A minibinder against a plasmid stabilization protein from Nostocales

Our target was a plasmid stabilization protein from Nostocales, or possibly one domain of it, with this sequence: MTPKPYILSEQAENDLAQIYAYIARDHQDAAERMLDKLLAACELLTDNPRIGQYRSDLTPLPVRFWLVHPRYFLIYRGENPVEIVRVLAANMDIARELTGE

The site was a mostly helical surface, and facing it was a helical minibinder of 94 residues, which started as: SRRAVKRRILEKIAVPAAASLTRLLRNSGDRRLSRAVFEYLMDEGGPEADREFWSAFGHLVSPELAAQIRLFRSAIRRLGAEEYRAEIEAVLDA

In silico complex, binder last:
Amino acid sequence: MTPKPYILSEQAENDLAQIYAYIARDHQDAAERMLDKLLAACELLTDNPRIGQYRSDLTPLPVRFWLVHPRYFLIYRGENPVEIVRVLAANMDIARELTGE
Amino acid sequence: SRRAVKRRILEKIAVPAAASLTRLLRNSGDRRLSRAVFEYLMDEGGPEADREFWSAFGHLVSPELAAQIRLFRSAIRRLGAEEYRAEIEAVLDA
């Protein structure tokens, strides 16, 4: 049976918009390519919800992390459907971002 | 669908950017620049149109205004300028 489509939380949608806006100020085509890459990764997680890793060193939340090279984590929970909770740059203080937003 | 999600993300960008660039243009009071921006935003001509606009008007555009123009144009290239006609026409409303 085909799994249900992934869900983007409201905050994850805002995260994606912010990433696009940041890149597009200098590199419009690169912003488009990065958004496509991140959304394709969300589709991958739909079919492969367990490929990400829990990071108890960063958060007690029951969320998995999937790195979209070179610099963004998809942070998600559950399966069928997978919910994308946040999309954060790998260089951010992720523990702080998960508790403060 | 991926296209529907992408549209939703780009819409979160386009509306605030249009409001910001319109405010900045009104504050400038430069009607020639406002018309040039309007024509640029309605023109889906790609890299040549980009080059023409920025070579002719780049020196009149503050860094903040430039960022908003670039952001809005990036978003509407995918969404379509016609869907955002009211926002683009507000650029001319002085």

All the structures here were generated by computer, and every effect on binding was predicted from them rather than measured.

At the outset, the binder's first helix laid Val5, Ile9, Leu10 and Ile13 across a nonpolar patch formed by target Leu16, Ala17, Tyr20, Leu35 and Leu39. Around it, binder Arg2, Lys6 and Arg8 paired with acidic side chains. The binder's fourth helix met the target between Tyr20 and Glu32. Each design was made from the best one so far, which I'll call the parent sequence.

Predicted affinity following the swap L71F turned out lower. In the fourth helix, binder Leu71 had rested on target Ala21. The phenylalanine leaned on target Tyr20 instead, binder Ile13 picked up Ala21, and binder Arg77 lost its hydrogen bond to target Gln28. The larger, stiffer ring may have shifted how the helix sat.

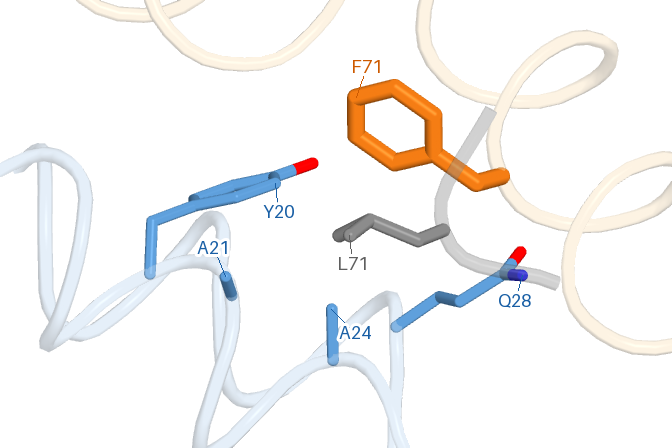
The L71F swap, with the old side chain in gray, the new one in orange, and target Tyr20, Ala21, Ala24 and Gln28 in blue. Here and below, any dashes link polar atoms that lie close in one sampled model; a bond that most other predictions lack is treated as absent in the text.

Against the parent sequence, I9Y was predicted to be far worse. Binder Ile9 had nestled among target Glu13, Leu16, Ala17 and Leu35. With tyrosine there, the binder could not be placed reliably, so I can only infer that the ring was too big for that space.

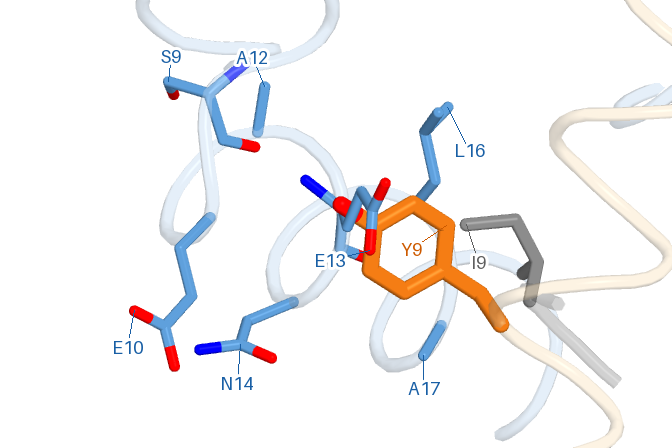
The I9Y variant laid onto the parent's pose, near target Glu13, Leu16 and Ala17.

The R77A design, built from the same parent, was modelled as neither stronger nor weaker. Binder Arg77, in the fourth helix, had made a hydrogen bond to target Gln28 and a salt bridge to Asp29, whereas alanine only grazed Gln28. Binder Ser74 gained a hydrogen bond to Gln28 and binder Ala67 met target Arg25, which may have compensated. The swap was not kept.

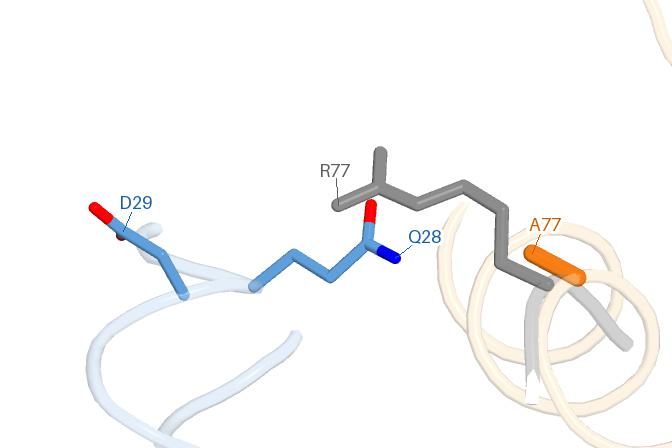
R77A beside target Gln28 and Asp29.

Computed affinity after I9L/L71P came out lower. Leucine at binder position 9 held on to target Glu13 and Leu16 but let go of Ala17 and Leu35. Binder Pro71 kept target Ala21 and reached Arg25, which binder Arg70 now touched too. Leucine branches differently from isoleucine, and proline tends to disturb a helix, so either could have been responsible.

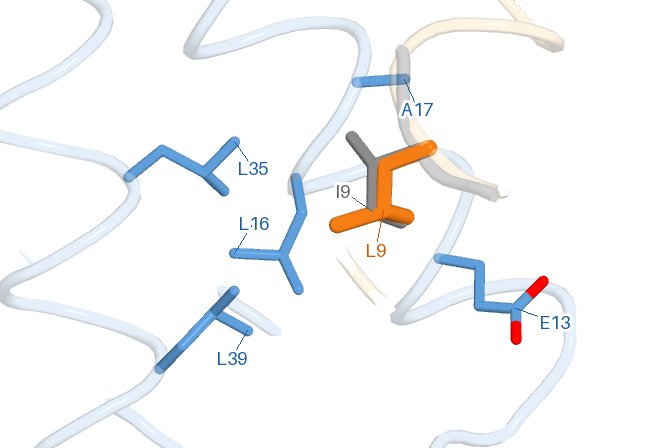
I9L among target Glu13, Leu16, Ala17, Leu35 and Leu39.

Set beside the parent sequence, I13D/R77N had worse predicted binding. Binder Ile13 had covered target Ala17 and Tyr20, but aspartate reached only Ala17. Binder Asn77 gave up the links to target Gln28 and Asp29, and new packing elsewhere did not rescue the design. Since losing Arg77 had been tolerated before, I suspect the charge placed on a nonpolar patch, although that swap was not tested alone.

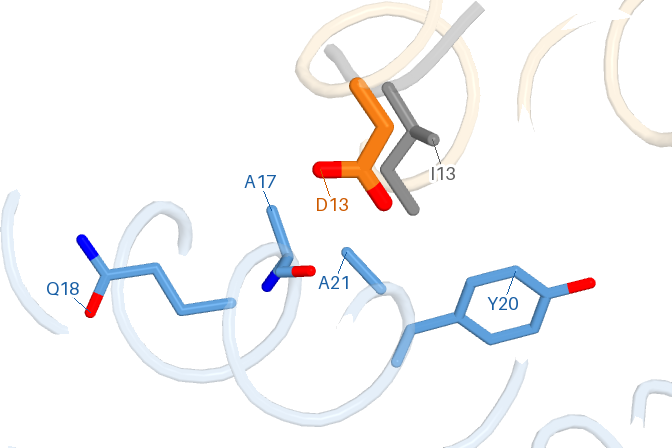
I13D facing target Ala17, Gln18, Tyr20 and Ala21.

The N27E design was expected to bind about as well as its parent, and was set aside. Neither asparagine nor glutamate at this position in the binder's first helix made lasting contact with the target.

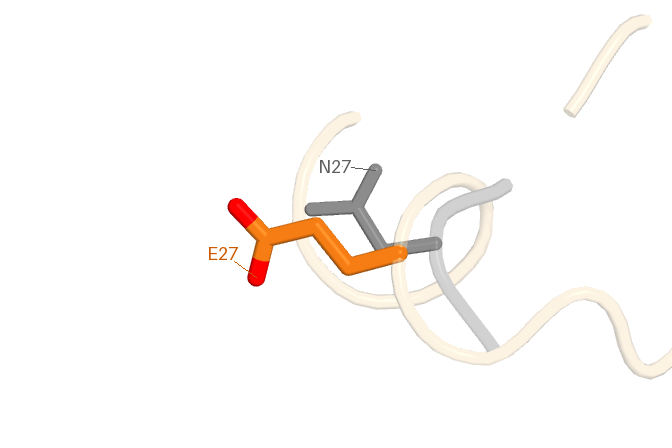
N27E, with no target residue near enough to draw.

With K12R, predicted affinity was essentially unchanged. Binder Lys12, in the first helix, had lain against target Glu13 and hydrogen-bonded to Asn14. Arginine did the same, adding salt bridges to target Glu10 and Glu13 and packing on Ala17. Exposed charge pairs compete with water, which may be why they bought so little. Lysine stayed.

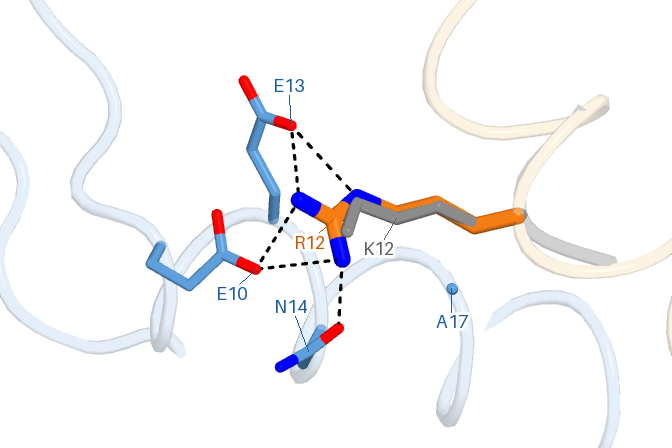
K12R with target Glu10, Glu13, Asn14 and Ala17.

Compared with the parent sequence, Q68E was predicted to bind better. Binder Gln68, in the fourth helix, had no stable partner, but glutamate formed a salt bridge with target Arg25. Binder Ala67 and Leu71 also closed against that arginine, and binder Lys12 met target Ala17. The acid plausibly secured a positive residue on an otherwise largely acidic site. This design became the parent sequence.

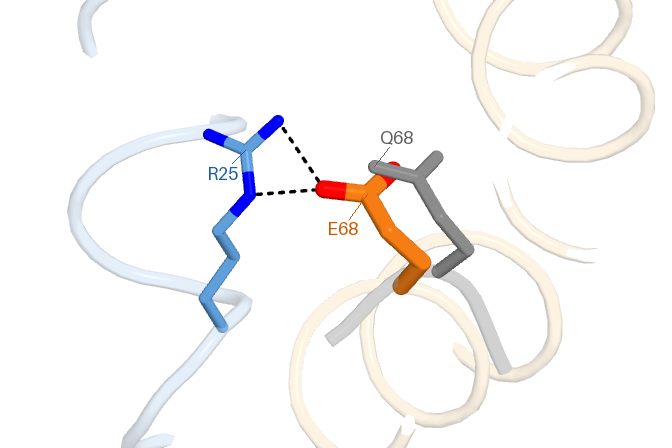
Q68E next to target Arg25.

The K6H/K12Y design, built on that new parent, was the weaker binder in the prediction. Binder Lys6 had formed salt bridges with target Glu32 and Asp36. The shorter histidine hydrogen-bonded to Glu32 and still touched target Leu35, but lost Asp36 and Leu39. Binder Lys12, which in this parent paired with target Glu10 and Glu13 and bonded to Asn14, became a tyrosine that merely brushed Glu13. Removing positive charge opposite these acids probably hurt, though I can't divide the cost between the swaps.

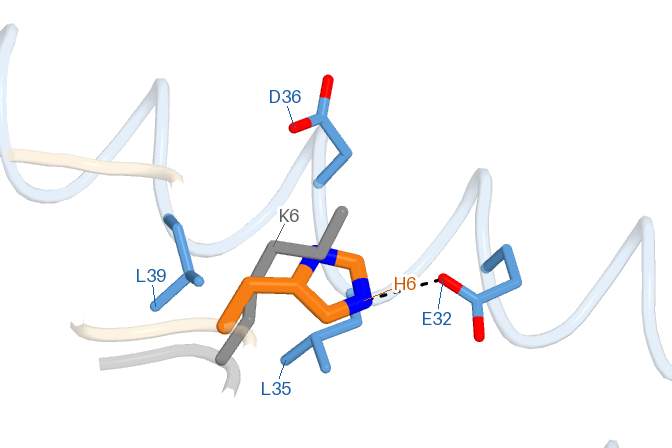
K6H opposite target Glu32, Leu35, Asp36 and Leu39.

Modelled affinity fell with P63E/R85E. These positions, in the binder's fourth and fifth helices, had no consistent contact with the target before or after, so the contacts don't explain the result. Extra negative charge facing an acidic site is one possibility.

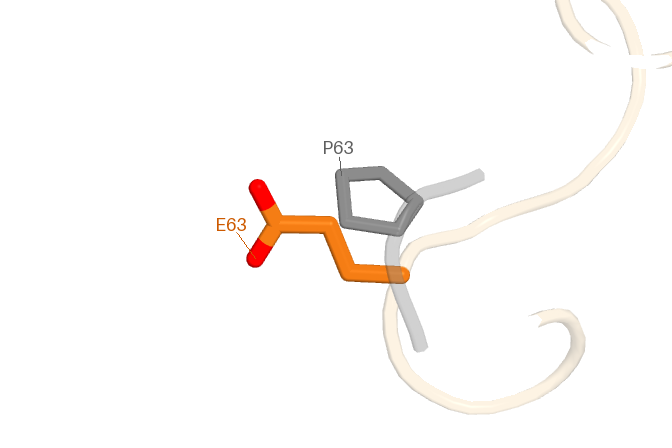
P63E, with no target residue within drawing range.

R78T and the parent sequence came out roughly equivalent in predicted binding. In the fourth helix, binder Arg78 had a salt bridge to target Glu32, and threonine replaced it with a hydrogen bond. Some contacts slipped elsewhere, including binder Lys6 on target Leu39. That salt bridge looked dispensable, but the swap was not carried forward.

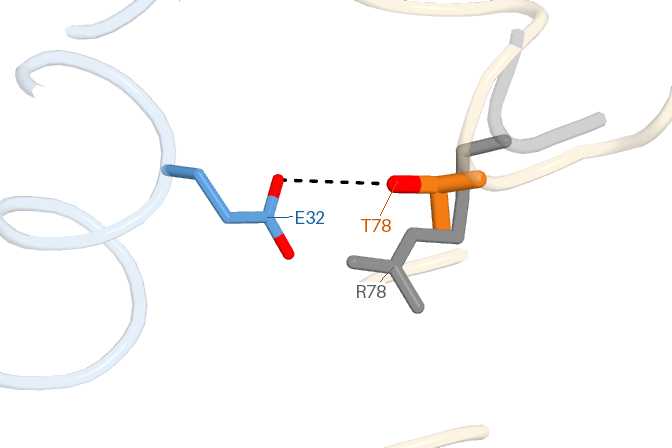
R78T beside target Glu32.

The I9Y design, made this time from the parent carrying Glu68, was predicted to be a far weaker binder. Isoleucine had been seated on target Glu13, Leu16 and Ala17, and tyrosine again left no trustworthy arrangement of the complex. The added salt bridge on the fourth helix apparently could not make up for it.

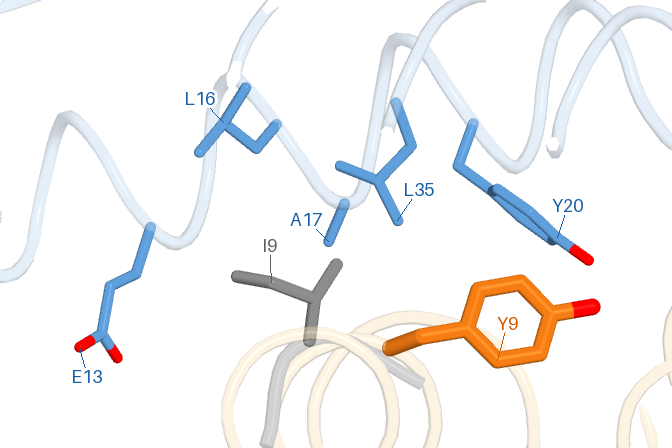
The I9Y variant overlaid on its parent's pose, with target Glu13, Leu16, Ala17, Tyr20 and Leu35.

Predicted affinity following R78V/L92R turned out higher. Binder Val78 traded the salt bridge with target Glu32 for a light touch, while position 92, in the fifth helix, stayed out of the interface. Elsewhere, binder Arg70 gained packing on target Asp26, and binder Leu71 on target Tyr20. The fourth helix may have settled more comfortably, but neither swap can take the credit alone. Both entered the parent sequence.

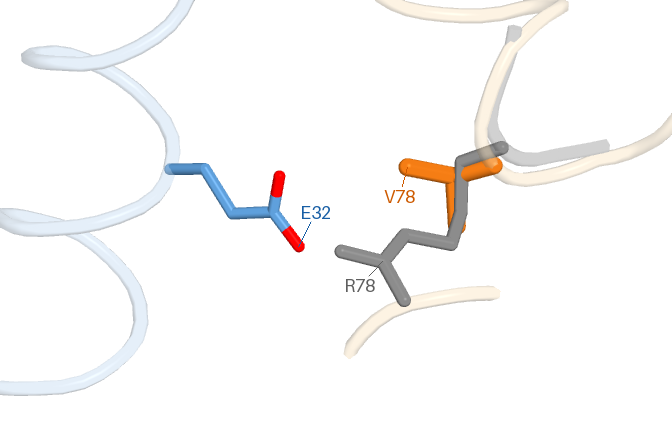
R78V near target Glu32.

Relative to that parent, I9S/R77H was computed to bind far worse. Binder Ser9 only skimmed target Glu13, Leu16 and Ala17, where isoleucine had packed. Binder Arg8 also lost its packing on Glu13, though binder Val5 found target Leu8. Binder His77 lost what were already faint contacts with target Gln28 and Asp29. The likelier cause, then, was a small polar residue leaving the nonpolar patch underfilled.

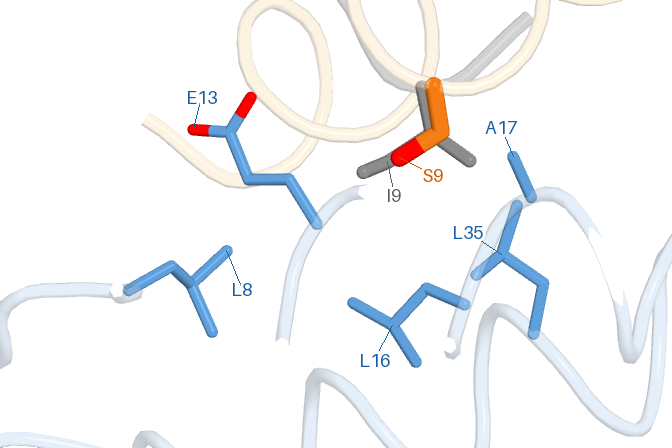
I9S among target Leu8, Glu13, Leu16, Ala17 and Leu35.

The I13Y design was modelled as much weaker than its parent. Binder Ile13 had lain on target Ala17 and Tyr20, whereas tyrosine kept Ala17 and left Tyr20 for Gln18 and Ala21. Binder Arg8 lost packing on target Glu13, and binder Arg70 on target Arg25 and Asp26. Losses on both helices suggest that the bulky ring pushed the binder out of position.

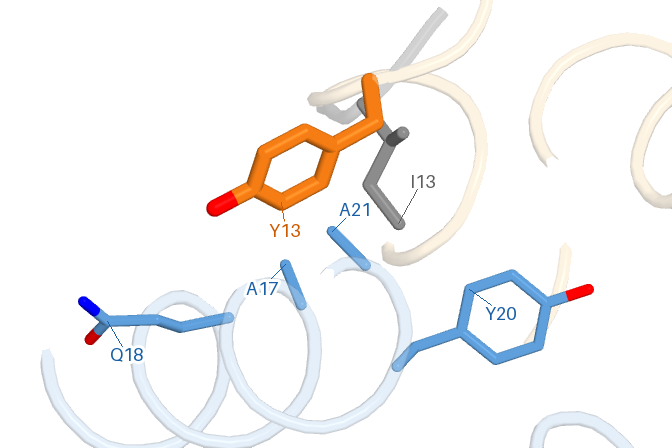
I13Y against target Ala17, Gln18, Tyr20 and Ala21.

Expected affinity rose with A67G/A75I, both in the binder's fourth helix. Glycine loosened the contact that alanine had with target Arg25, and Ile75, like the alanine before it, hardly reached target Tyr20. Binder Arg8 lost packing on target Glu13, as did binder Lys12 and Ile13 on target Ala17. These contacts don't account for the gain, and the swaps were not separated. The pair was carried into the parent sequence.

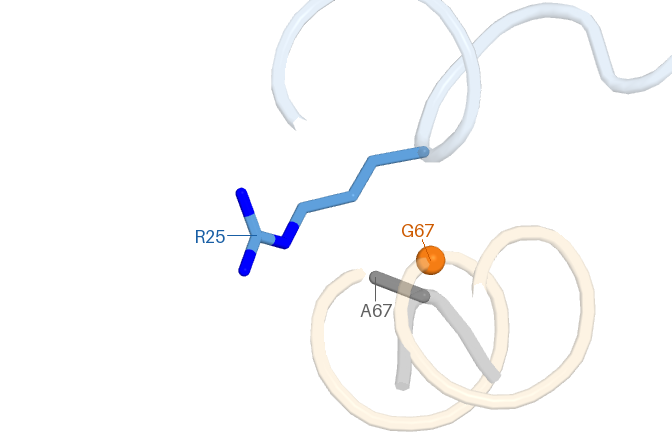
A67G alongside target Arg25.

Against this parent, I88A was about equal in predicted binding and was not adopted. Neither side chain at this spot in the binder's fifth helix engaged the target, which fits the lack of effect.

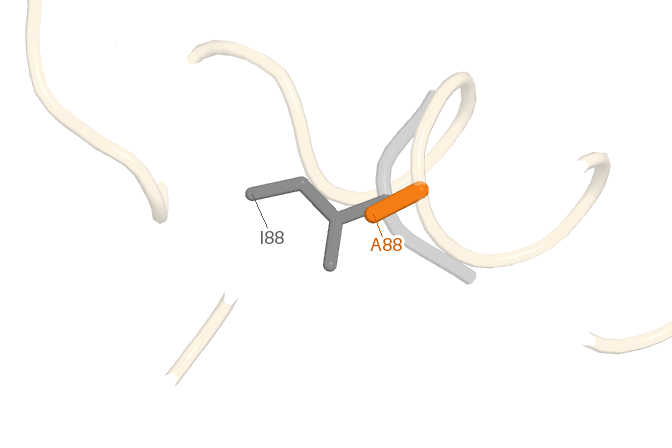
I88A, with no target residue close enough to show.

The R73E design was predicted to bind neither more nor less tightly. Binder Arg73, in the fourth helix, had leaned on target Gln28, and glutamate hydrogen-bonded to it instead. Binder Arg70 gained a backbone hydrogen bond with Gln28, and binder Ile13 returned to target Ala17. A neutral glutamine can partner either charge, which may explain the tolerance. Arginine was retained.

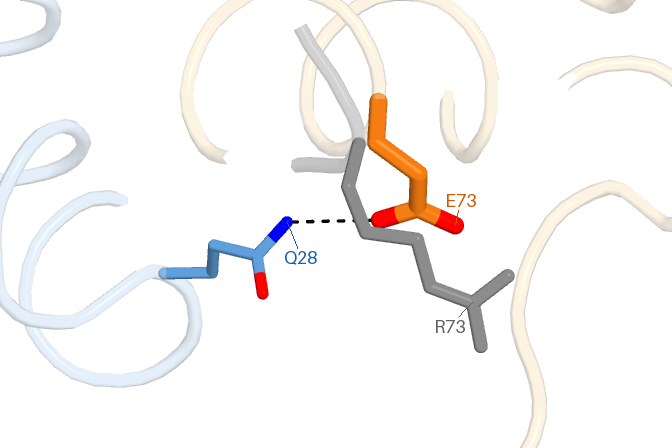
R73E next to target Gln28.

Computed affinity after W54E stayed about the same. Binder Trp54, in the third helix, had hydrogen-bonded to target Gln28, while glutamate made no persistent contact. With other binder residues around Gln28, that bond was probably redundant. The parent sequence stood.

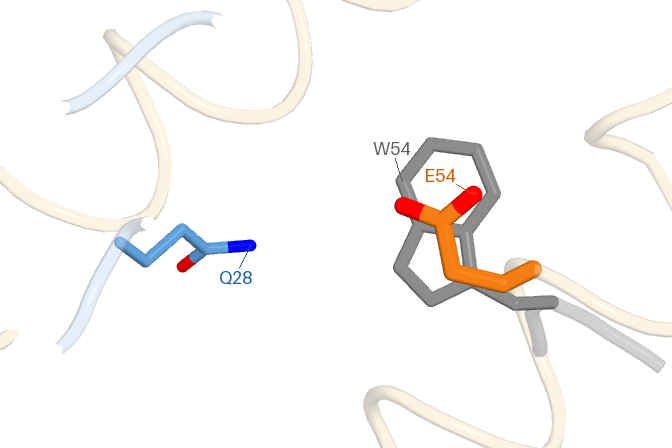
W54E with target Gln28.

The best design overall was therefore the one carrying A67G/Q68E/A75I/R78V/L92R. It was predicted to bind far better than the start, with a confidently modelled interface, and its sequence was: SRRAVKRRILEKIAVPAAASLTRLLRNSGDRRLSRAVFEYLMDEGGPEADREFWSAFGHLVSPELAGEIRLFRSIIRVLGAEEYRAEIEAVRDA

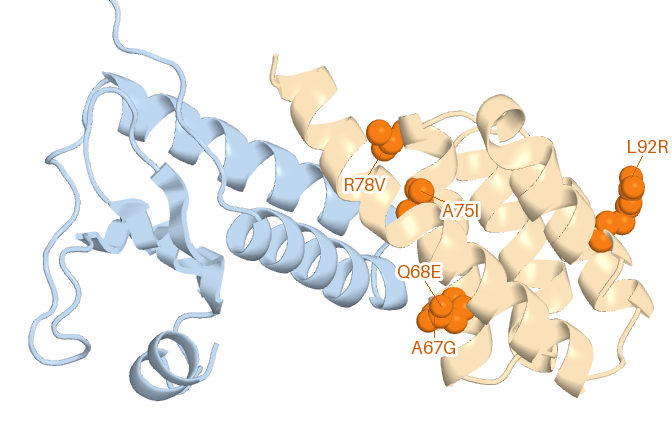
The whole final complex, with the target in pale blue, the binder in pale orange, and side chains that differ from the start as orange spheres.

So what did this target want from a binder? On the first helix, the predictions favored medium-sized aliphatic side chains, above all Ile9 against target Leu16, Ala17 and Leu35. Binder Val5 and Leu10, never varied, flanked it on target Leu39 and Tyr20. Isoleucine was also preferred at binder position 13, although it made no steady contact in the final model. Around that core, the favored designs kept long positive side chains: binder Arg2 for target Glu43, Lys6 for target Glu32 and Asp36, and Arg8 and Lys12 for target Glu13, with arginine serving equally at 12.

On the fourth helix, the predictions favored glutamate at 68 opposite target Arg25, and leucine at 71 over target Tyr20 and Ala21. Binder Arg70 and Ser74 supplied hydrogen bonds to the target's Arg25 backbone and to Tyr20, respectively. Binder Val78 with Arg92, and Gly67 with Ile75, were supported only as pairs, while positions 27, 54, 73, 77 and 88 tolerated the single swaps tried. The predictions argued against aromatic rings at binder positions 9, 13 and 71. Less certainly, because those swaps came in pairs, they also argued against polar residues on the nonpolar patch, proline at 71, stripping positive charge from the first helix's binding face, and adding acids at 63 and 85 together.